# Designing a minibinder for PqqD, swap by swap

The target is coenzyme PQQ synthesis protein D (PqqD) from Cyanophyceae.

Target sequence: MEQHQVFRVNSPQVVCEMIDEEVVIVHLEKGYYYSLLKTGAEVWSRIERRIDSHSIIQEITQAYDGSAEEIATAIDEFLENLQREELIIADSTMESATTDNNKIVEITNKRRFEKPLLEKFTDMEDLLLLDPIHEVDVEAGWPNAKTA

Starting minibinder: NLSRYEKLFILLSDQIAEVISKIEKSSSEEDLGELFYHLYMLMRFHPANMIKLGEEKIRKAKEGINQ

Predicted complex (target, then binder):
Amino acid sequence: MEQHQVFRVNSPQVVCEMIDEEVVIVHLEKGYYYSLLKTGAEVWSRIERRIDSHSIIQEITQAYDGSAEEIATAIDEFLENLQREELIIADSTMESATTDNNKIVEITNKRRFEKPLLEKFTDMEDLLLLDPIHEVDVEAGWPNAKTA
Amino acid sequence: NLSRYEKLFILLSDQIAEVISKIEKSSSEEDLGELFYHLYMLMRFHPANMIKLGEEKIRKAKEGINQ
């Protein structure tokens, strides 16, 4: 596993939006709905900005109260889970918009680090997966009209 | 407090707005198909399908004109 891996959202089959402090993610081909809160939403925001995995870990470690090794392990596991669910894909272009910004601002009164959790909901599969809307095949029917 | 279904509806509605913005630049068949896809997804929140609703709308409009 490369320590400086850049990812991108698996667009267009994966769509997402921040709604009420929650990142809502839908995999349109699988029909699954996912939810990210807190630390998970913070990581997702950085993935959308093409920040590499090492820099994501550094920034989260600065923002949260917890051991650096515990945070790194949790984020690596979370990224692997996002990949397993096909929500993100590795971007092999190492051309990075994530240049080393040396000013990591230490925040006092940091919130306690909580392991990011990817919640998965499959109860909307029937709604999200396309069925043929009514069979209306004008081209097939029109040029090749069926004989009675 | 929004349910997951309400959040899904919001997300799909915003996808439609994004597709409409793309269509302003180009009206490719792919963009029109994407628009139709998201509209169809929204219509599934109601038990009737889009074709049936459209046919009923057309029928009622014809009846009103002949009145």

Every structure and binding effect described here is computed, and none is measured.

## 1. L2P+R44F

What happens when the binder's Leu2, in a loop, becomes proline and its Arg44, in helix 2, becomes phenylalanine?

Prediction: Binding is about unchanged. Arg44 hydrogen-bonds to the backbone of target Asp126 and rests on target Leu127, whereas phenylalanine finds no lasting partner. Position 2 stays peripheral. The binder shifts, giving up contacts with target Leu128 while its His38 reaches target Pro12, so gains may offset losses. The starting design remains the incumbent, the design to beat.

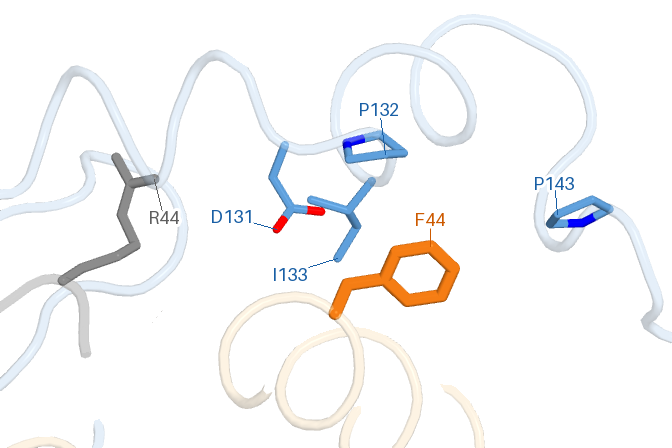
R44F, with the old binder laid onto the new pose, shows the old side chain in gray, the new in orange, and target Asp131, Pro132, Ile133 and Pro143 in blue. In every panel, a dashed line is a polar contact in that particular model; a bond that most other predictions lack is treated as absent in the text.

## 2. K7E+F45G

How does the binder respond when Lys7 in helix 1 reverses its charge and Phe45 in helix 2 loses its side chain?

Prediction: This mutant comes out far behind. No reliable bound structure emerges, so the old contacts are the only guide. Lys7 forms a salt bridge with target Glu22, which a glutamate would probably repel, and glycine cannot replace the ring against target Leu127. Either swap could be responsible.

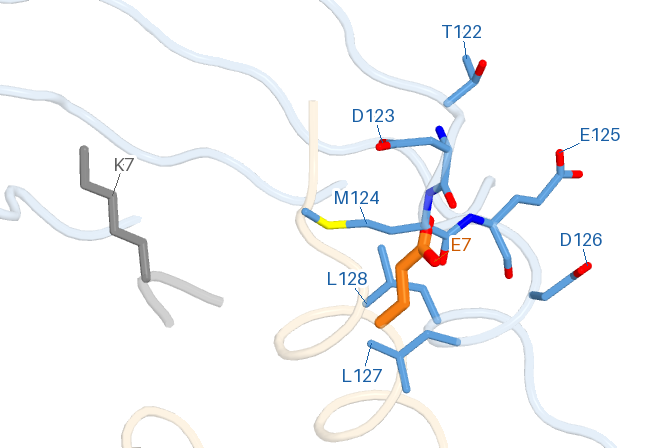
K7E, with the mutant laid onto the earlier pose and target residues Thr122 through Leu128 drawn.

## 3. I10H+D14K

Asp14 in the binder's first helix sits near the like charge of target Glu17. What if it becomes lysine, while binder Ile10 becomes histidine?

Prediction: The mutant draws level with the incumbent. Histidine still leans on target Ile19, and lysine touches Glu17 without forming a salt bridge. Binder Glu18 now approaches that glutamate, so one repulsion may simply replace another.

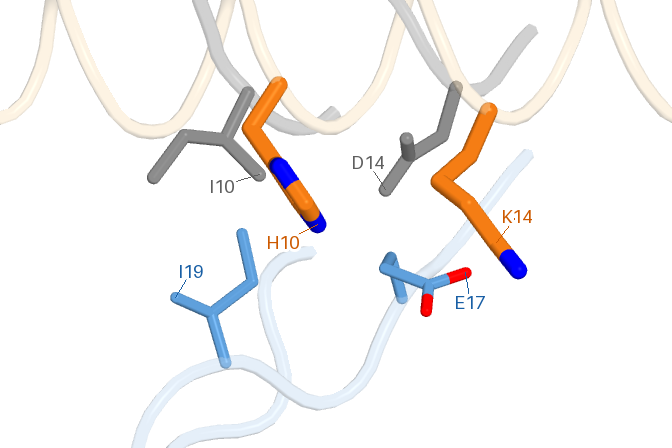
D14K+I10H beside target Glu17 and Ile19.

## 4. L2M+D14N

What about a neutral asparagine at binder position 14, with methionine at position 2?

Prediction: Neither a gain nor a loss is expected. Asparagine hydrogen-bonds to target Glu17, and methionine settles against target Ile19, which leucine only grazes. Again, binder Glu18 comes close to target Glu17. An attractive new contact need not improve the interface as a whole.

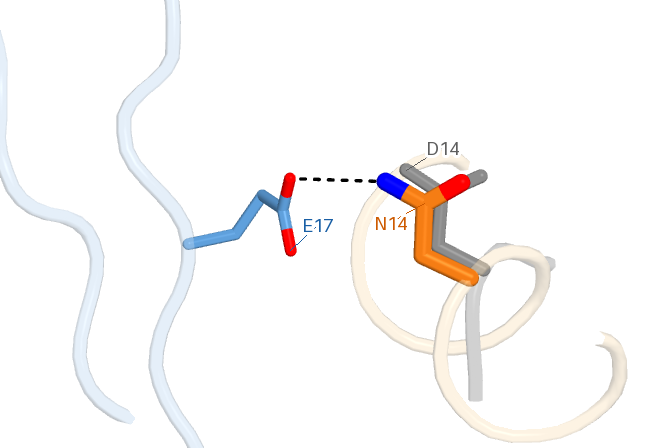
D14N beside target Glu17.

## 5. Y40F+R44K

What follows from two conservative swaps in the binder's second helix, Tyr40 to phenylalanine and Arg44 to lysine?

Prediction: Modelled binding holds steady. Phenylalanine keeps target Leu130 but lets go of Ile133. Lysine lies against target Leu127 and Leu130, and the backbone hydrogen bond moves from target Asp126 to Leu129. This stretch of the target seems to accept several similar arrangements.

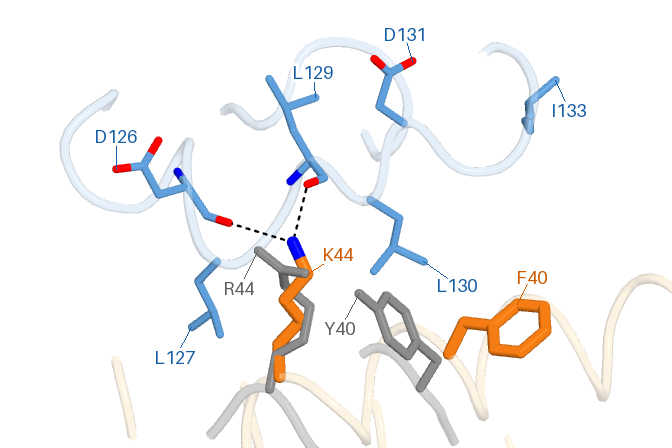
R44K+Y40F with target Asp126, Leu127, Leu129, Leu130 and Ile133.

## 6. L11Y+Y37L

Suppose binder Leu11, in helix 1, and Tyr37, in helix 2, trade identities. How does the mutant fare?

Prediction: Binding is reduced, and the binder's placement becomes uncertain. In the incumbent, Leu11 nestles among target Val15, Cys16, Glu17 and Val24, where tyrosine may be too bulky. The other swap removes a ring that lies against target Leu28 and Leu130, which could also contribute.

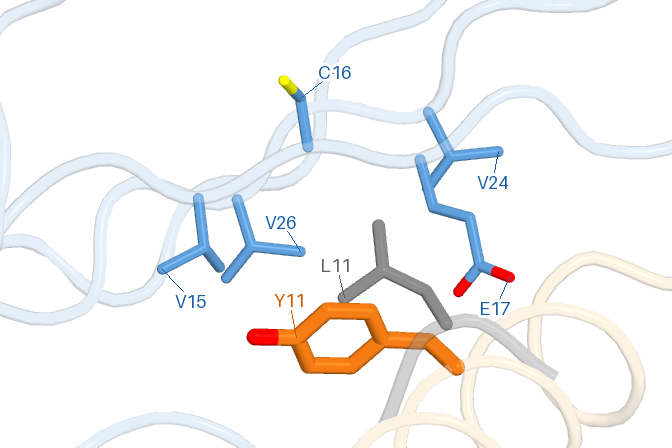
L11Y among target Val15, Cys16, Glu17, Val24 and Val26.

## 7. K7W+D14R

What do tryptophan at position 7 and arginine at position 14 do for the binder's first helix?

Prediction: They bring a large predicted loss, with no dependable bound structure. Lysine at position 7 does two jobs: its carbon chain lies along target Ile19 and Val24, and its charged tip pairs with target Glu22. Tryptophan offers nonpolar surface without the charge. That is a plausible cause, though the arginine's share is unknown.

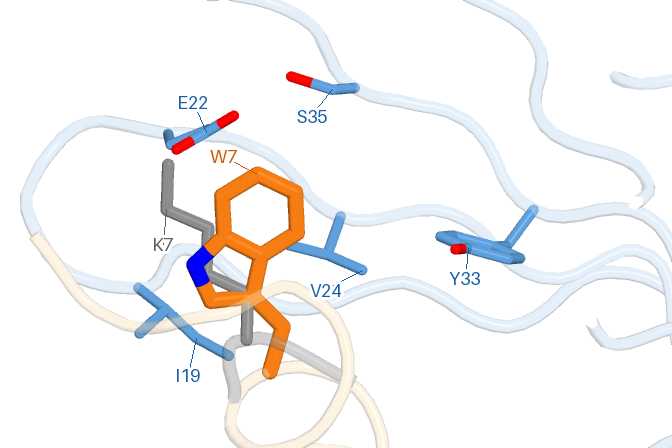
K7W with target Ile19, Glu22, Val24, Tyr33 and Ser35.

## 8. Q15T+R44M

What if binder Gln15, in helix 1, shortens to threonine and Arg44 becomes an uncharged methionine?

Prediction: The result is roughly a tie. Threonine only brushes target Val15, where glutamine makes fuller contact. In a shifted pose, methionine touches target Leu130 and their backbones share a hydrogen bond. With phenylalanine and lysine also tolerated at binder position 44, arginine appears dispensable there.

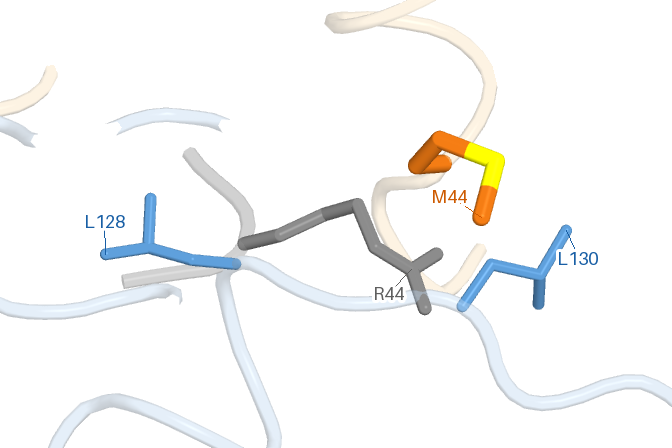
R44M near target Leu128 and Leu130, with the old binder laid onto the new pose.

## 9. S27D+R59K

Binder Ser27, in a loop, and Arg59, in helix 2, make no lasting contact with the target. What do aspartate and lysine do in their places?

Prediction: Binding is essentially unchanged. Neither new side chain engages the target, so the interface has little apparent reason to respond.

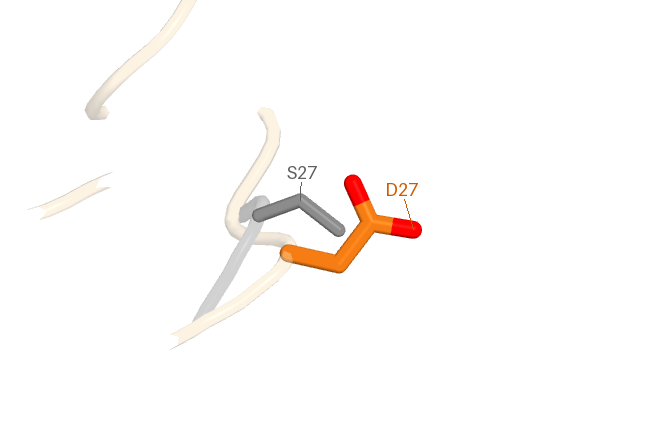
S27D, with the old binder laid onto the new pose and no target residue near enough to draw.

## 10. F45I+I51V

How do smaller nonpolar side chains at binder positions 45 and 51, both in helix 2, compare with the originals?

Prediction: They are expected neither to help nor to hurt. Isoleucine keeps only a faint touch on target Leu127, and valine just reaches target Trp142. Elsewhere, binder Phe36 meets target Pro143 and binder Tyr40 hydrogen-bonds to target Glu135, perhaps compensating.

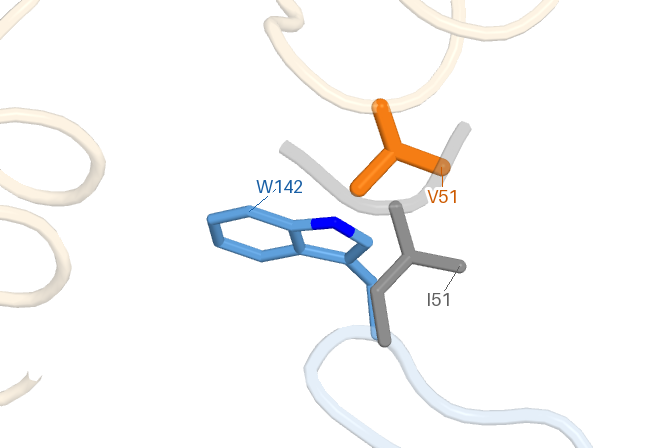
I51V near target Trp142, with the old binder laid onto the new pose.

## 11. L2R+I10V

Binder Leu2 lies near target Asp20. What comes of making it arginine while trimming binder Ile10 to valine?

Prediction: The mutant finishes about even. Arginine forms a salt bridge with Asp20, and valine preserves the contact with target Ile19. Salt bridges at the edge of an interface compete with water, which may be why this one adds so little.

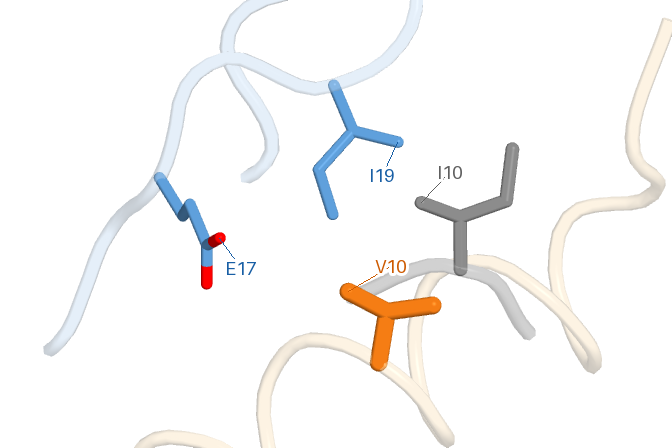
I10V beside target Glu17 and Ile19.

## 12. Y5L+K7R

What if binder position 7 keeps its charge as arginine, while Tyr5, also in helix 1, becomes leucine?

Prediction: The pair is expected to hurt. Arginine retains lysine's partners, including the salt bridge to target Glu22. Leucine contacts target Met124 in place of tyrosine's partner, target Leu127. The missing ring or arginine's broader tip might matter, but the contacts give no clear explanation.

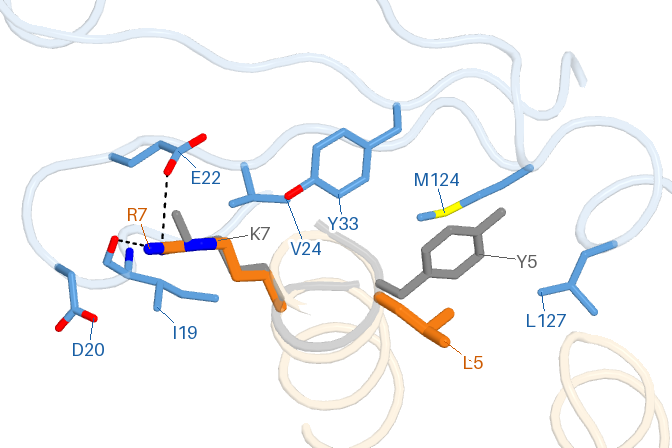
K7R+Y5L with target Ile19, Glu22, Val24, Met124 and Leu127.

## 13. V19T+E30K

Binder Val19, in helix 1, and Glu30, in helix 2, have no steady target partner. What happens when they become threonine and lysine?

Prediction: Binding is improved, and this mutant becomes the incumbent. Neither new residue holds on to the target, but the pose moves. Binder His38 meets target Pro12, and binder Met41 and Leu42 gather on target Leu28. Meanwhile, binder Met41 leaves target Leu128 and binder Phe45 leaves target Leu127. The effect seems indirect and cannot be assigned to either swap. Both are carried forward.

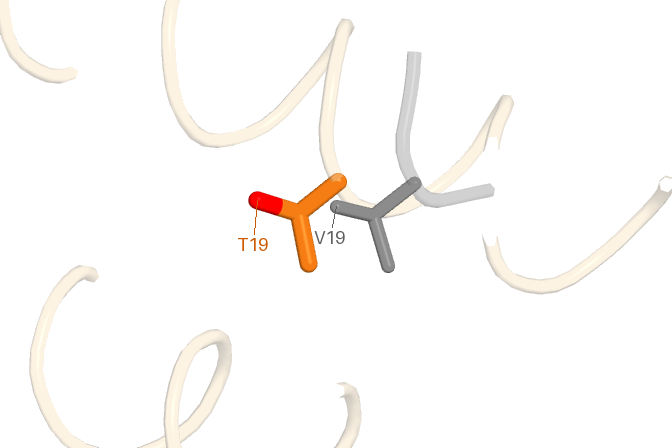
V19T, with the old binder laid onto the new pose and no target residue near enough to draw.

## 14. D31E+P47G

In the new incumbent's second helix, what follows from lengthening Asp31 to glutamate and replacing Pro47 with glycine?

Prediction: Computed binding is sharply reduced. Little changes locally, since position 31 stays off the target and proline only skims target Leu128. However, the binder shifts and loses its recently gained contacts with target Pro12 and Leu28. Glycine's flexibility may loosen the helix that presents them, though the swaps are not tested apart.

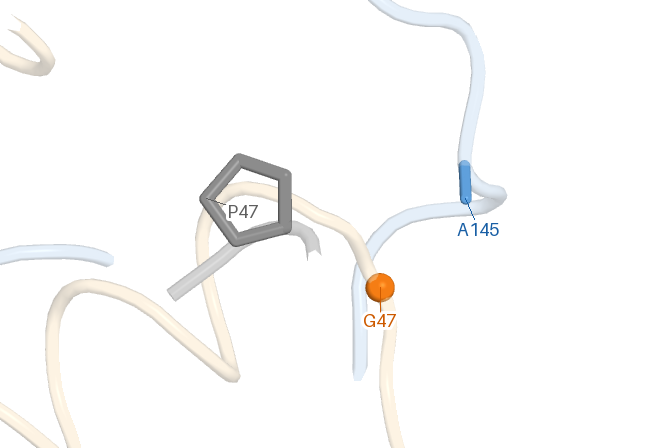
P47G near target Ala145, with the old binder laid onto the new pose.

## 15. Q15K+P47S

What if binder Pro47 becomes serine and Gln15 becomes lysine?

Prediction: There is a large predicted gain, and both swaps join the incumbent. Lysine keeps the contact with target Val15 and adds a hydrogen bond to the backbone of target Cys16. As the pose shifts, binder Arg4 hydrogen-bonds to target Tyr33, and binder Tyr5 bonds to target Asp123 while resting on target Met124.

Serine has no steady target partner. It restores the backbone hydrogen-bond donor that proline lacks and is less flexible than glycine, so it may help helix 2 settle. The credit could belong to either swap or both.

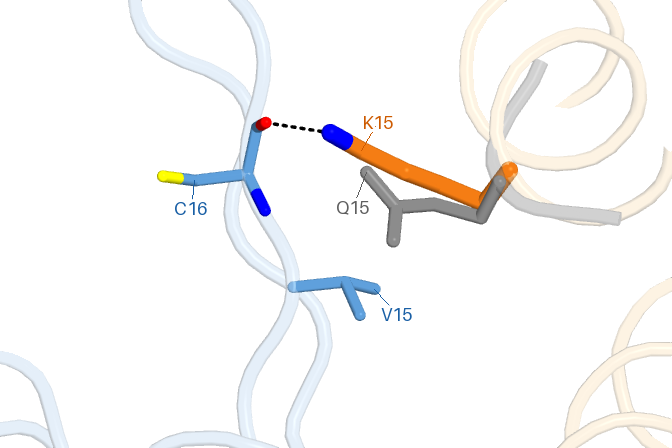
Q15K beside target Val15 and Cys16.

## 16. K7L+L42F

How does this incumbent take to leucine in place of its Lys7 and phenylalanine in place of its Leu42?

Prediction: The mutant falls far behind. Leucine at position 7 still covers target Ile19 and Val24 but cannot pair with target Glu22. Phenylalanine loses position 42's contact with target Leu28, and the shifted pose breaks the bond between binder Tyr5 and target Asp123. The lost charge is again a suspect, alongside a poorly fitting ring.

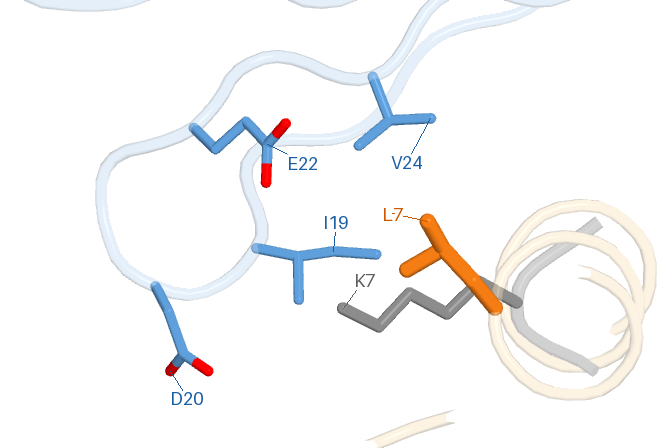
K7L with target Ile19, Asp20, Glu22 and Val24.

## 17. L11W+E55N

What results from enlarging binder Leu11 to tryptophan and turning Glu55, in helix 2, into asparagine?

Prediction: These swaps are expected to hurt badly. Tryptophan reaches target Val15 and Ile19 but gives up Cys16 and Val24. Binder Lys7 and Leu8 also lose target Val24, suggesting that the ring crowds out its neighbours, in keeping with the earlier tyrosine mutant. Position 55 sheds only faint contacts with target Trp142, Pro143 and Asn144, so it seems the less likely cause.

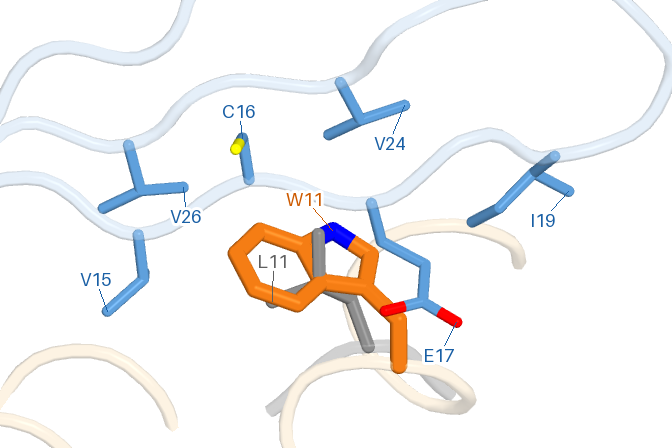
L11W among target Val15, Cys16, Glu17, Ile19, Val24 and Val26, with the old binder laid onto the new pose.

## 18. R4L+E55L

What happens when leucines replace two charged binder residues, Arg4 in helix 1 and Glu55 in helix 2?

Prediction: Binding stays about the same, and the incumbent stands. Position 4 loses its hydrogen bond to target Tyr33 and its salt bridge to target Asp123, but leucine fits against target Val24, Tyr33 and Phe121. Binder Lys52 takes over the pairing with Asp123, which may cushion the change. The leucine at position 55 finds no partner.

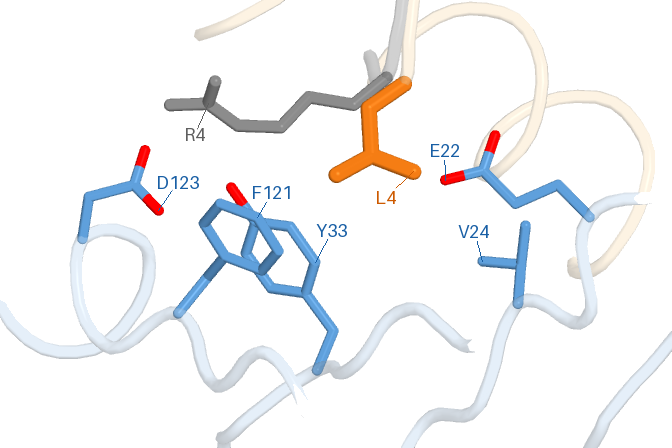
R4L with target Glu22, Val24, Tyr33, Phe121 and Asp123.

## 19. F45M+I51V

In the current pose, what do methionine at binder position 45 and valine at position 51 bring?

Prediction: They bring a predicted loss. Binder Phe45 now sits among target Val26, Leu28, Gly31, Tyr32, Tyr33, Met124 and Leu128, and methionine fails to reach the tyrosines. Valine loses target Pro132, though it gains a backbone hydrogen bond to target Trp142. The earlier F45I+I51V mutant is neutral in a pose where these positions touch little, so their deeper involvement may explain the difference.

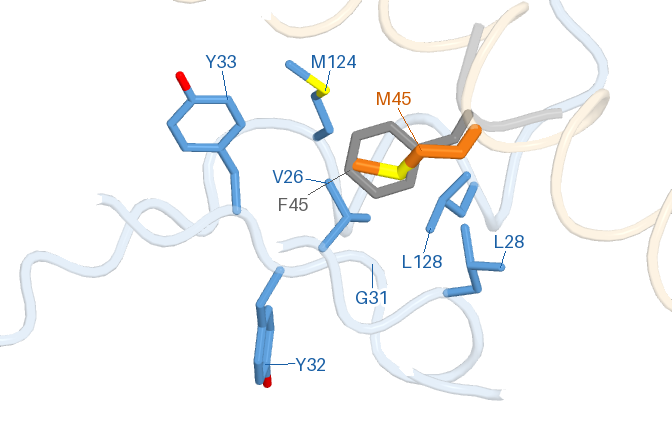
F45M among target Val26, Leu28, Gly31, Tyr32, Tyr33, Met124 and Leu128.

## The final design and what the target wants

The best design carries V19T+E30K+Q15K+P47S. It comes out far ahead of the start in the prediction, with a confidently modelled interface.

Final sequence: NLSRYEKLFILLSDKIAETISKIEKSSSEKDLGELFYHLYMLMRFHSANMIKLGEEKIRKAKEGINQ

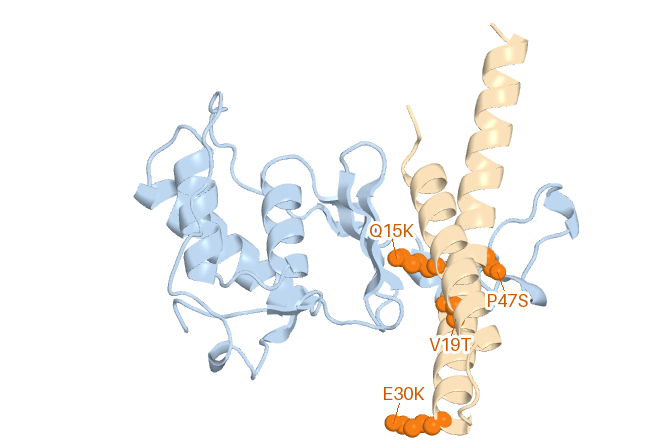
The final complex, with the target in pale blue, the binder in pale orange and the side chains that differ from the start as orange spheres.

On binder helix 1, the predictions favor Lys7, which spans target Ile19 and Val24 and pairs with target Glu22. They also favor a compact Leu11 against target Val24 and Val26, and Lys15 reaching the backbone of target Cys16. Binder Tyr5 supplies a hydrogen bond to target Asp123 and a surface for target Met124. Position 4 can cover target Tyr33 and Phe121 with either arginine or leucine.

On binder helix 2, they favor nonpolar side chains: Met41 and Leu42 against target Leu28, an aromatic Phe45 in the patch around target Tyr32 and Tyr33, and Ile51 against target Leu127, Pro132 and Pro143. Binder Thr19, Lys30 and Ser47 accompany the predicted gains without steady target contact, so residues that may influence the pose deserve attention too.

The predictions argue against replacing binder Lys7, putting large rings at positions 11 or 42, placing glycine at 47, or removing the ring at 45 once it is surrounded. Extra polar contacts at positions 2 and 14 show no expected benefit. Because every swap comes paired with another, these preferences for individual positions remain inferences.